# Minibinder variants against a Neisseria IS110 family transposase

The target is an IS110 family transposase from Neisseria, possibly a single domain of it.

Target sequence: MSTQYNCAGIDIAKRNFVIAVSSLSKTKTKTETNNPKGIAHTIEYLKKHNVALVVMESTGGLEIPAAKAIHRAGMAVIIANPRQTHQFAQSQSLTKTDAKDAQMLAFFAQMM

Starting binder sequence: SPLARLRQMLRRYFVRNRASPEEAGEALADAFESDPDNRFFIATPEILRRIFSAYAEQVIAEIRAQ

The predicted pose of the binder on its target:
Amino acid sequence: MSTQYNCAGIDIAKRNFVIAVSSLSKTKTKTETNNPKGIAHTIEYLKKHNVALVVMESTGGLEIPAAKAIHRAGMAVIIANPRQTHQFAQSQSLTKTDAKDAQMLAFFAQMM
Amino acid sequence: SPLARLRQMLRRYFVRNRASPEEAGEALADAFESDPDNRFFIATPEILRRIFSAYAEQVIAEIRAQ
Repeated sequence: MSTQYNCAGIDIAKRNFVIAVSSLSKTKTKTETNNPKGIAHTIEYLKKHNVALVVMESTGGLEIPAAKAIHRAGMAVIIANPRQTHQFAQSQSLTKTDAKDAQMLAFFAQMM
Repeated sequence: SPLARLRQMLRRYFVRNRASPEEAGEALADAFESDPDNRFFIATPEILRRIFSAYAEQVIAEIRAQ
């Protein structure tokens, strides 16, 4: 028996949004309309898959209705700045110092 | 997709830092919390770290299985 904390990502657009869940294959997604009916279906889907955290990106407010409804349903929600995911990767490797680069290459070799 | 980007962030962090799932999850949570443009609908900050750590465990296990 495992205690699994699943995440979901939702890609928000004007008319619809696409849901991916961490416990499912990387290619399995669900599409719903960006309206109250699609939001309700999304919440049912997320609960079915034991989702505890939903990540979205800012889309000029299109994400807000879904984010609020999902949170009211008991799930944590992050609305991330799209540049944050890019800057996170860069800031964790700001200094590609010789030592860190060598450690990374050695790590890759060991993982191979 | 936002999930794919989150997965990539965890992969890159693990590869660069040889982090445990807990270290990767904590670093990711700190990064999101430090950006004032991010908005959070969560009960407590600690739950975020636990969820990211659990997902980081999945991502790291996938890397090791390859």

All structures and binding outcomes here are computed predictions, with no measurement behind them.

## Helix 1 and the strand

The first variant changes binder Leu3 to Ala, which is predicted to diminish binding. In helix 1, Leu3 lies against target Cys7, Ala8, Ala20, Val21 and Ser22. Alanine probably cannot fill this mostly nonpolar patch, and the binder has no reliable placement with it. The starting design remains the baseline.

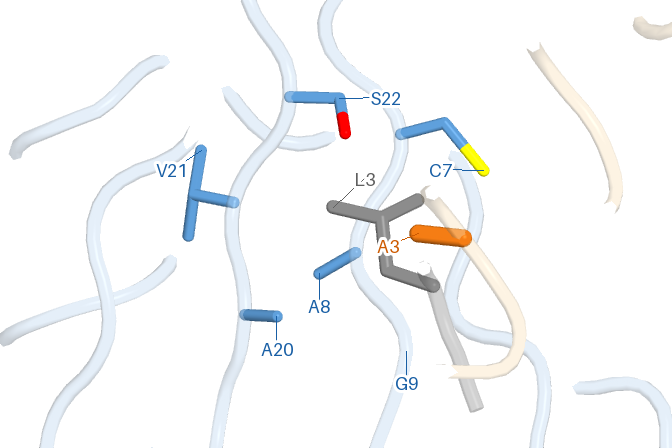
Binder Leu3 to Ala near target Cys7, Ala8, Ala20, Val21 and Ser22, with the old side chain gray, the new one orange and target residues blue. Each close-up shows one of several predicted models, with close polar atoms joined by dashes; the text goes by what most predictions agree on, which may be fewer bonds.

Changing binder Arg16 to His, Arg39 to Val and Arg50 to Leu scores below the baseline. Arg16 and Arg50 only graze target Asp101 and Tyr5, respectively, while Arg39 in the binder's strand pairs its backbone with that of target Ile79. Valine could in principle keep that hydrogen bond, so these contacts do not explain why the variant's pose is uncertain.

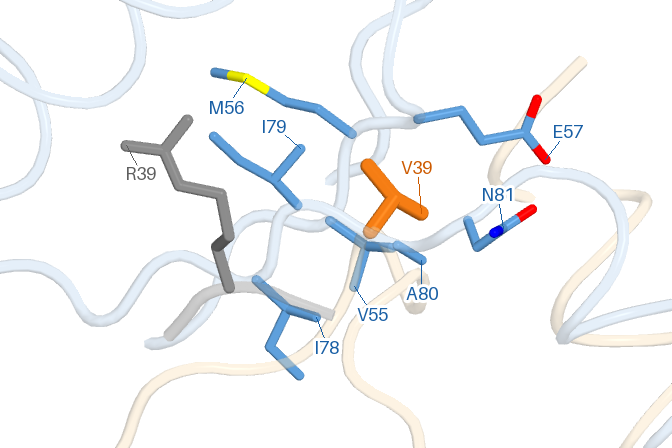
Binder Arg39 to Val, overlaid on the baseline pose near target Ile78, Ile79 and Ala80.

## Helix 2 and the surrounding contacts

Binder Ala31 to Phe is predicted to boost binding greatly. Alanine at this helix 2 position offers only a backbone hydrogen bond to target Gln84. Phenylalanine keeps it and lays its ring against target Gln84 and Phe88, likely covering surface that a methyl group leaves open. The binder also shifts, bringing its Tyr55 against target Asn6 and its Glu62 against target Ser25. This variant becomes the baseline.

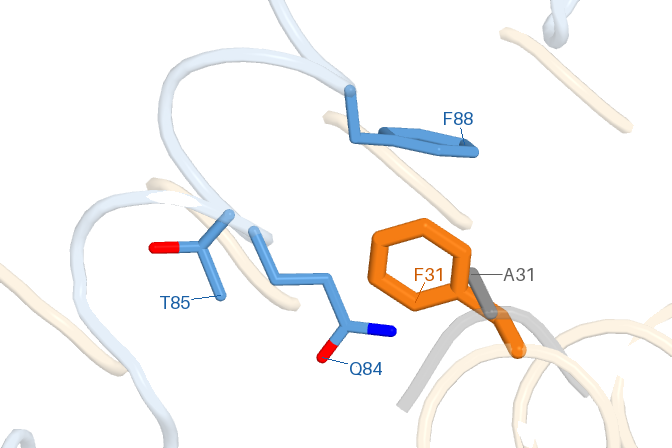
Binder Ala31 to Phe beside target Gln84, Thr85 and Phe88.

With binder Arg16 to Phe, Asn38 to Arg and Tyr55 to Leu, computed binding goes down sharply. Arg16 has no lasting contact, but the loop residue Asn38 hydrogen-bonds to target Gln84 and the backbone of target Asn81. Tyr55 in helix 3 rests on target Asn6 and Cys7 and hydrogen-bonds to target Ser22, which leucine's side chain cannot do. No dependable pose emerges, and disruption at either site could be responsible.

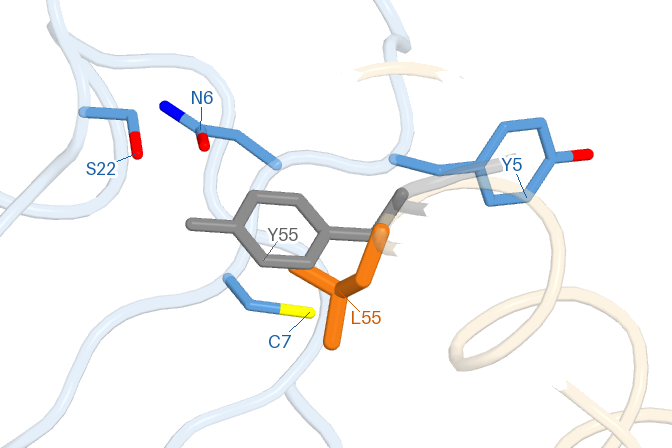
Binder Tyr55 to Leu, overlaid on the baseline pose near target Asn6, Cys7 and Ser22.

Binder Leu6 to Tyr together with Arg39 to Ala is expected to hurt badly. Leu6 touches target Cys7, where a bulkier ring may not fit. Alanine retains the backbone that pairs with target Ile79 but is less inclined to form a strand. The variant cannot be placed reliably, so both explanations remain tentative.

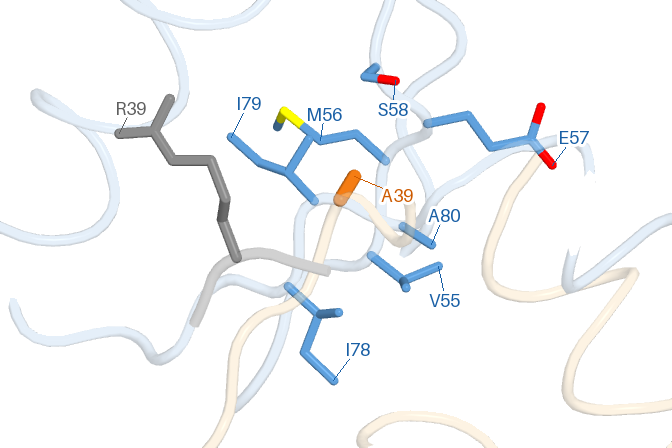
Binder Arg39 to Ala, overlaid on the baseline pose near target Ile78, Ile79 and Ala80.

A variant with binder Asp35 to Lys, Phe41 to Ile and Tyr55 to Lys is far inferior by the score. Asp35 hydrogen-bonds to target Asn81, and Phe41 reaches from the strand to target Ala67, His71, Val77 and Ile79. The edits reverse a loop charge and remove aromatic rings from both the strand and helix 3. Any of these could account for the unresolved pose.

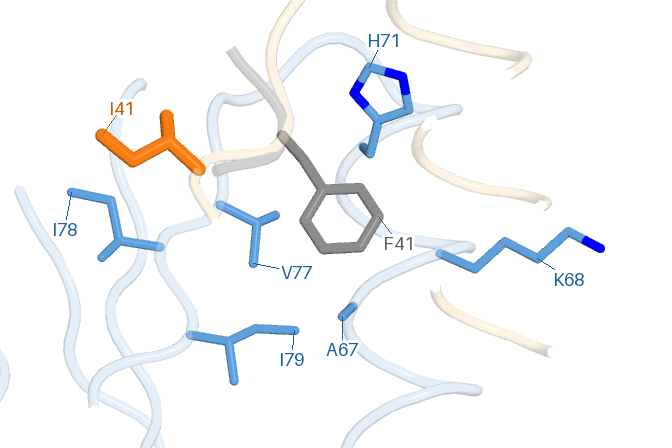
Binder Phe41 to Ile among target Ala67, His71, Val77 and Ile79.

Pairing binder Phe31 to Ser with Phe41 to Ile scores far below the baseline. Serine is probably too small to cover target Phe88, and branched isoleucine may fit against target His71 less well than a flat ring. The complex is too uncertain to show new contacts, and the effects cannot be separated.

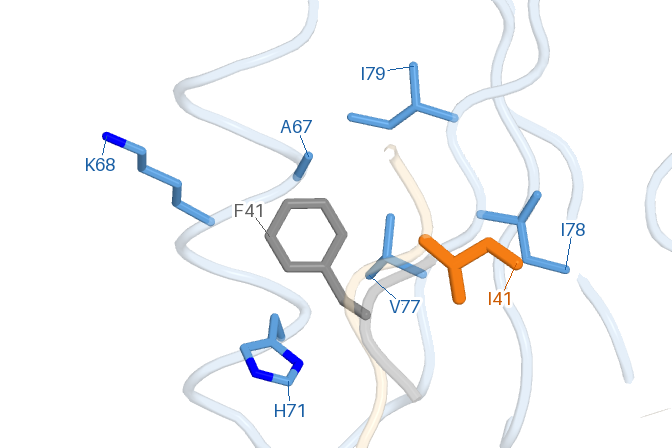
Binder Phe41 to Ile with target Lys68, His71, Val77 and Ile79.

## The amino terminus and the helical faces

Binder Ile51 to Tyr and Glu62 to Leu, both in helix 3, are predicted to diminish binding severely. Ile51 nestles among target Tyr5, Ala52 and Leu53, while Glu62 meets target Ser25. Tyrosine may overcrowd the site at position 51, though there is no trustworthy pose to confirm it.

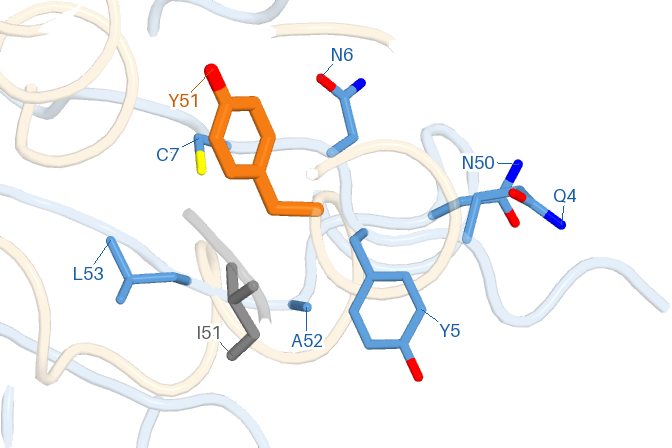
Binder Ile51 to Tyr, overlaid on the baseline pose near target Tyr5, Ala52 and Leu53.

After binder Ser1 to Trp and Met9 to Val, computed binding goes down steeply. Ser1 only brushes target Ala20, whereas Met9 extends from helix 1 to target Thr85 and Phe88. The variant has no clear placement. Valine is shorter and less suited to a helix, but the large terminal tryptophan could also interfere.

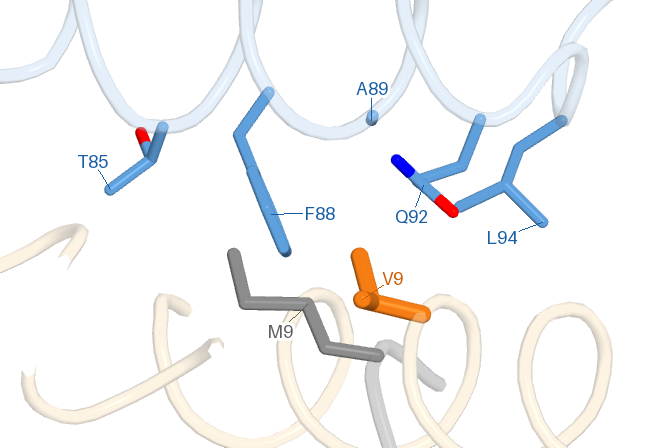
Binder Met9 to Val near target Thr85, Phe88 and Ala89.

The combination of binder Arg7 to Thr, Arg11 to Met and Arg39 to Phe is expected to hurt considerably. Position 7 trades a hydrogen bond to target Ser22 for contact with target Cys7, and position 11 has no regular partner either way. Phe39 keeps the backbone pairing with target Ile79 and adds packing there. However, the binder moves, and its Pro2 leaves target Ile10 and Val55. The disturbance to helix 1 may outweigh the new contacts.

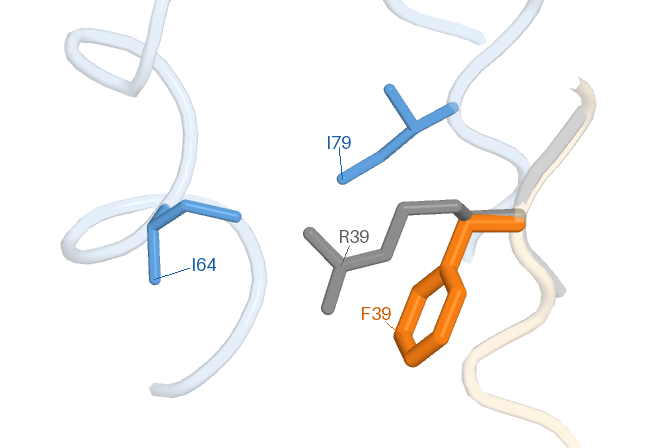
Binder Arg39 to Phe beside target Ile64 and Ile79.

Binder Arg7 to Leu with Phe31 to Ile scores far below the baseline. Leu7 only skims target Ser22, to which arginine forms a hydrogen bond. Ile31 keeps the backbone bond to target Gln84 but loses the packing against that residue and target Phe88. This suggests that hydrophobicity alone is insufficient at position 31, although the other edit may share the cost.

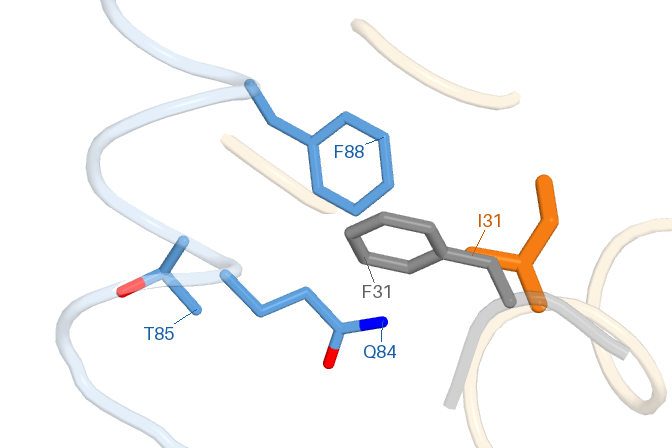
Binder Phe31 to Ile beside target Gln84, Thr85 and Phe88.

With binder Asp30 to Arg and Ile51 to Val, computed binding goes up. Neither residue at position 30 holds a target contact. Val51 stays against target Tyr5 and Leu53 and exchanges target Ala52 for Cys7. As the pose adjusts, binder Tyr13 reaches target Phe108, binder Arg7 loses its bond to target Ser22, and binder Phe31 moves from target Gln84 to Phe107. The smaller valine may let helix 3 seat differently, but neither edit is tested alone. Both enter the baseline.

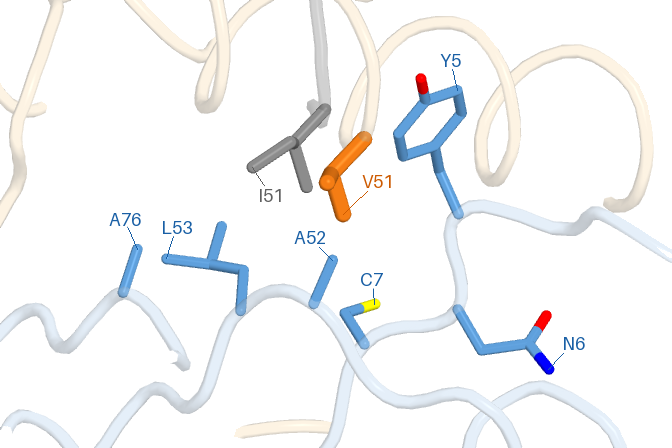
Binder Ile51 to Val among target Tyr5, Cys7, Ala52 and Leu53.

## The loop, the strand and the adjoining helices

Binder Asn38 to Thr plus Tyr55 to Glu is predicted to diminish binding greatly. In the baseline, Asn38 hydrogen-bonds to the backbone of target Asn81, and Tyr55 covers target Cys7 and Ser22. Putting a charge where that ring sits could be costly, but the pose is uncertain and neither edit can be singled out.

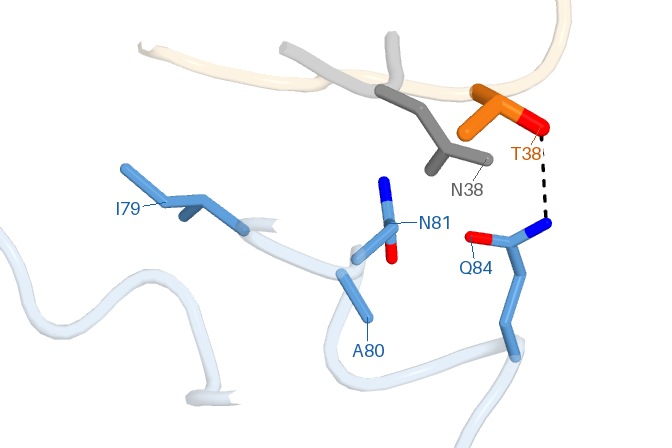
Binder Asn38 to Thr near target Ala80, Asn81 and Gln84.

Changing binder Leu28 to Trp and Phe31 to Ser gives a variant that is far inferior by the score. Leu28 has no persistent target contact, while Phe31 leans on target Phe107. Serine removes the ring, and tryptophan might strain the binder's own fold. No convincing bound arrangement results.

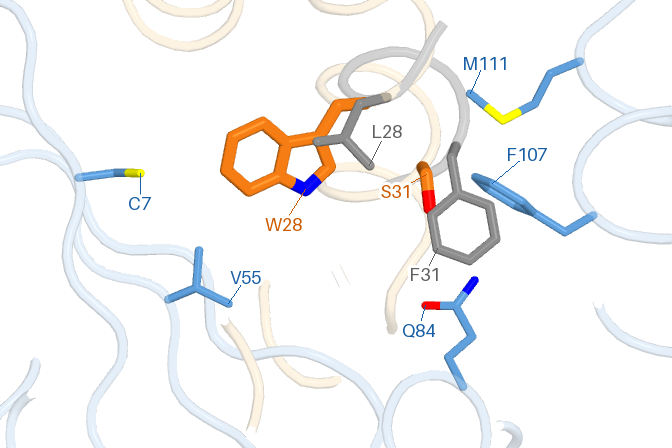
Binder Leu28 to Trp and Phe31 to Ser, overlaid on the baseline pose near target Gln84, Phe107 and Met111.

Binder Asn38 to Thr with Val51 to Ser is expected to hurt severely. Besides altering the loop next to target Asn81, this puts a small polar group where valine meets target Tyr5, Cys7 and Leu53. Lost hydrophobic packing is a plausible cause, though the variant's placement is too doubtful to tell.

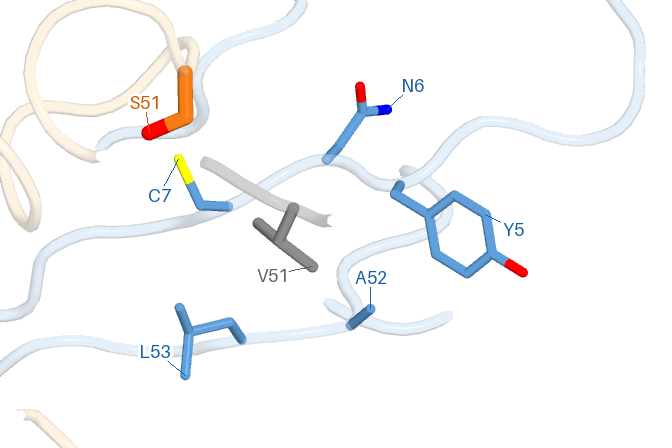
Binder Val51 to Ser, overlaid on the baseline pose near target Tyr5, Cys7 and Leu53.

For binder Arg16 to Leu and Ser34 to Thr, computed binding goes down by a wide margin. Position 16 swaps a glancing touch on target Leu105 for packing against target Ser93, and position 34 still has no steady partner. In the shifted pose, binder Asp37 loses its hydrogen bond to target Asn81 and binder Ile42 leaves target Ala76. Other contacts form, however, so the size of the drop is not well explained.

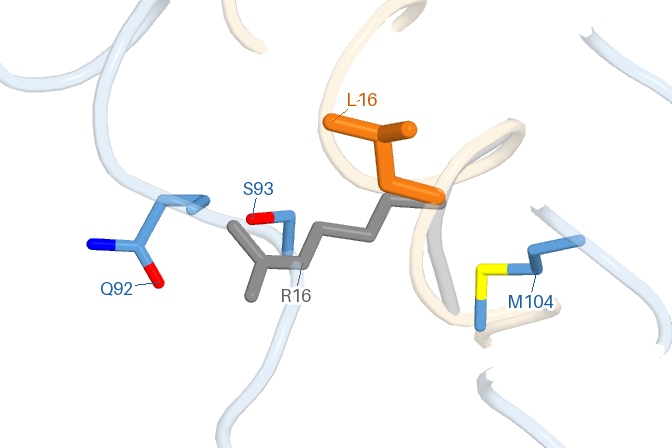
Binder Arg16 to Leu near target Gln92, Ser93 and Met104, with the baseline binder overlaid on the new pose.

A variant carrying binder Phe31 to Arg and Arg39 to Trp scores far below the baseline. A charged chain replaces the ring against target Phe107, and a bulky indole joins the strand paired with target Ile79. Either might disturb the fit, and the binder finds no well-defined position.

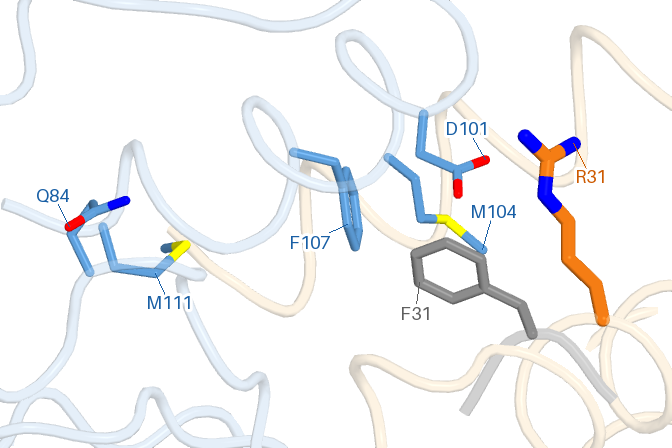
Binder Phe31 to Arg near target Gln84, Met104, Phe107 and Met111.

Together, binder Asn38 to Thr, Phe40 to Leu and Glu57 to Arg are expected to help. Thr38 gives up the hydrogen bond to target Asn81 and only brushes target Ile78, Ile79 and Ala80. Leu40 keeps the contact with target Ile78, and binder position 57 has no stable partner before or after. These local changes do not explain the gain. It may come from the accompanying shift, which brings binder Gln8 onto target Ala89 and binder Met9 onto target Thr85, although binder Arg5 loses its salt bridge to target Glu57. All three edits join the baseline.

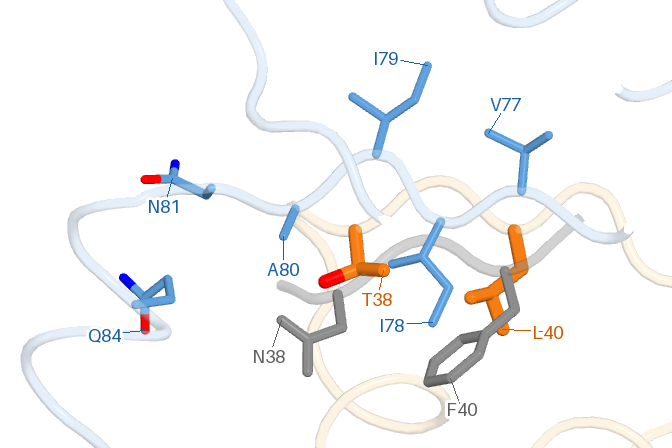
Binder Asn38 to Thr and Phe40 to Leu beside target Ile78, Ile79, Ala80 and Asn81.

Binder Arg39 to Leu is inferior to this baseline by the score. Leucine preserves the backbone pairing with target Ile79 and adds side-chain contact there. Yet the pose moves, separating binder Pro2, Arg11 and Arg12 from their packing on target Met56, Leu105 and Ala89, respectively. As in the Phe39 variant, extra packing at the strand seems to come at the expense of helix 1. Arg39 stays.

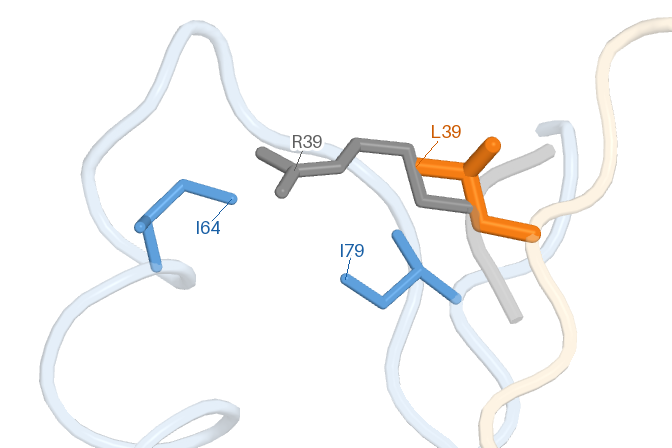
Binder Arg39 to Leu beside target Ile64 and Ile79.

## The whole interface

The best design carries Asp30 to Arg, Ala31 to Phe, Asn38 to Thr, Phe40 to Leu, Ile51 to Val and Glu57 to Arg. It scores far above the start, and its interface is predicted with confidence.

Best binder sequence: SPLARLRQMLRRYFVRNRASPEEAGEALARFFESDPDTRLFIATPEILRRVFSAYARQVIAEIRAQ

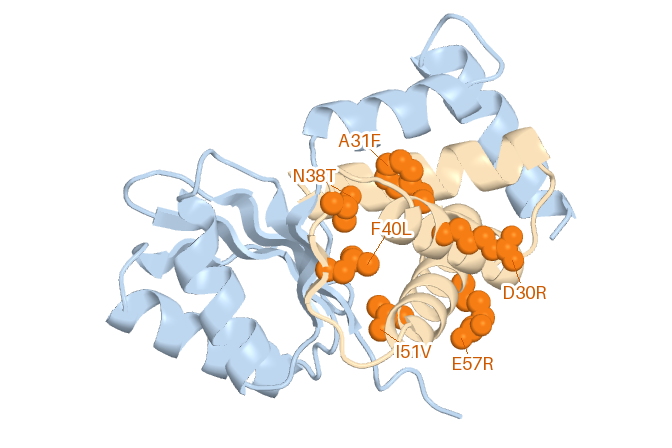
The final complex, with the target pale blue, the binder pale orange and side chains that differ from the start as orange spheres.

The predictions favor a binder that pairs a short strand with target Val77 and Ile79 and surrounds it with well-fitted nonpolar side chains. Single edits give the clearest preferences: phenylalanine over alanine at binder position 31, against target Gln84, Thr85 and Phe88; leucine over alanine at position 3, against target Ala20 and Val21; and arginine over leucine at position 39, even though its contact is through the backbone.

Combined edits suggest, less firmly, keeping binder Phe41 against target His71, binder Tyr55 against target Cys7 and Ser22, and the long binder Met9 against target Phe88. Position 51 appears to suit a compact hydrophobic residue next to target Leu53. Leucine suffices at position 40, and the hydrogen bond from binder Asn38 is dispensable in at least one setting. In the best model, binder Arg12 also forms salt bridges with target Asp98 and Asp101, although no edit tests it.

The predictions generally disfavor small or charged replacements for the rings at binder positions 31 and 55, bulky or polar residues at 51, and added strand packing that comes with lost contacts along helix 1.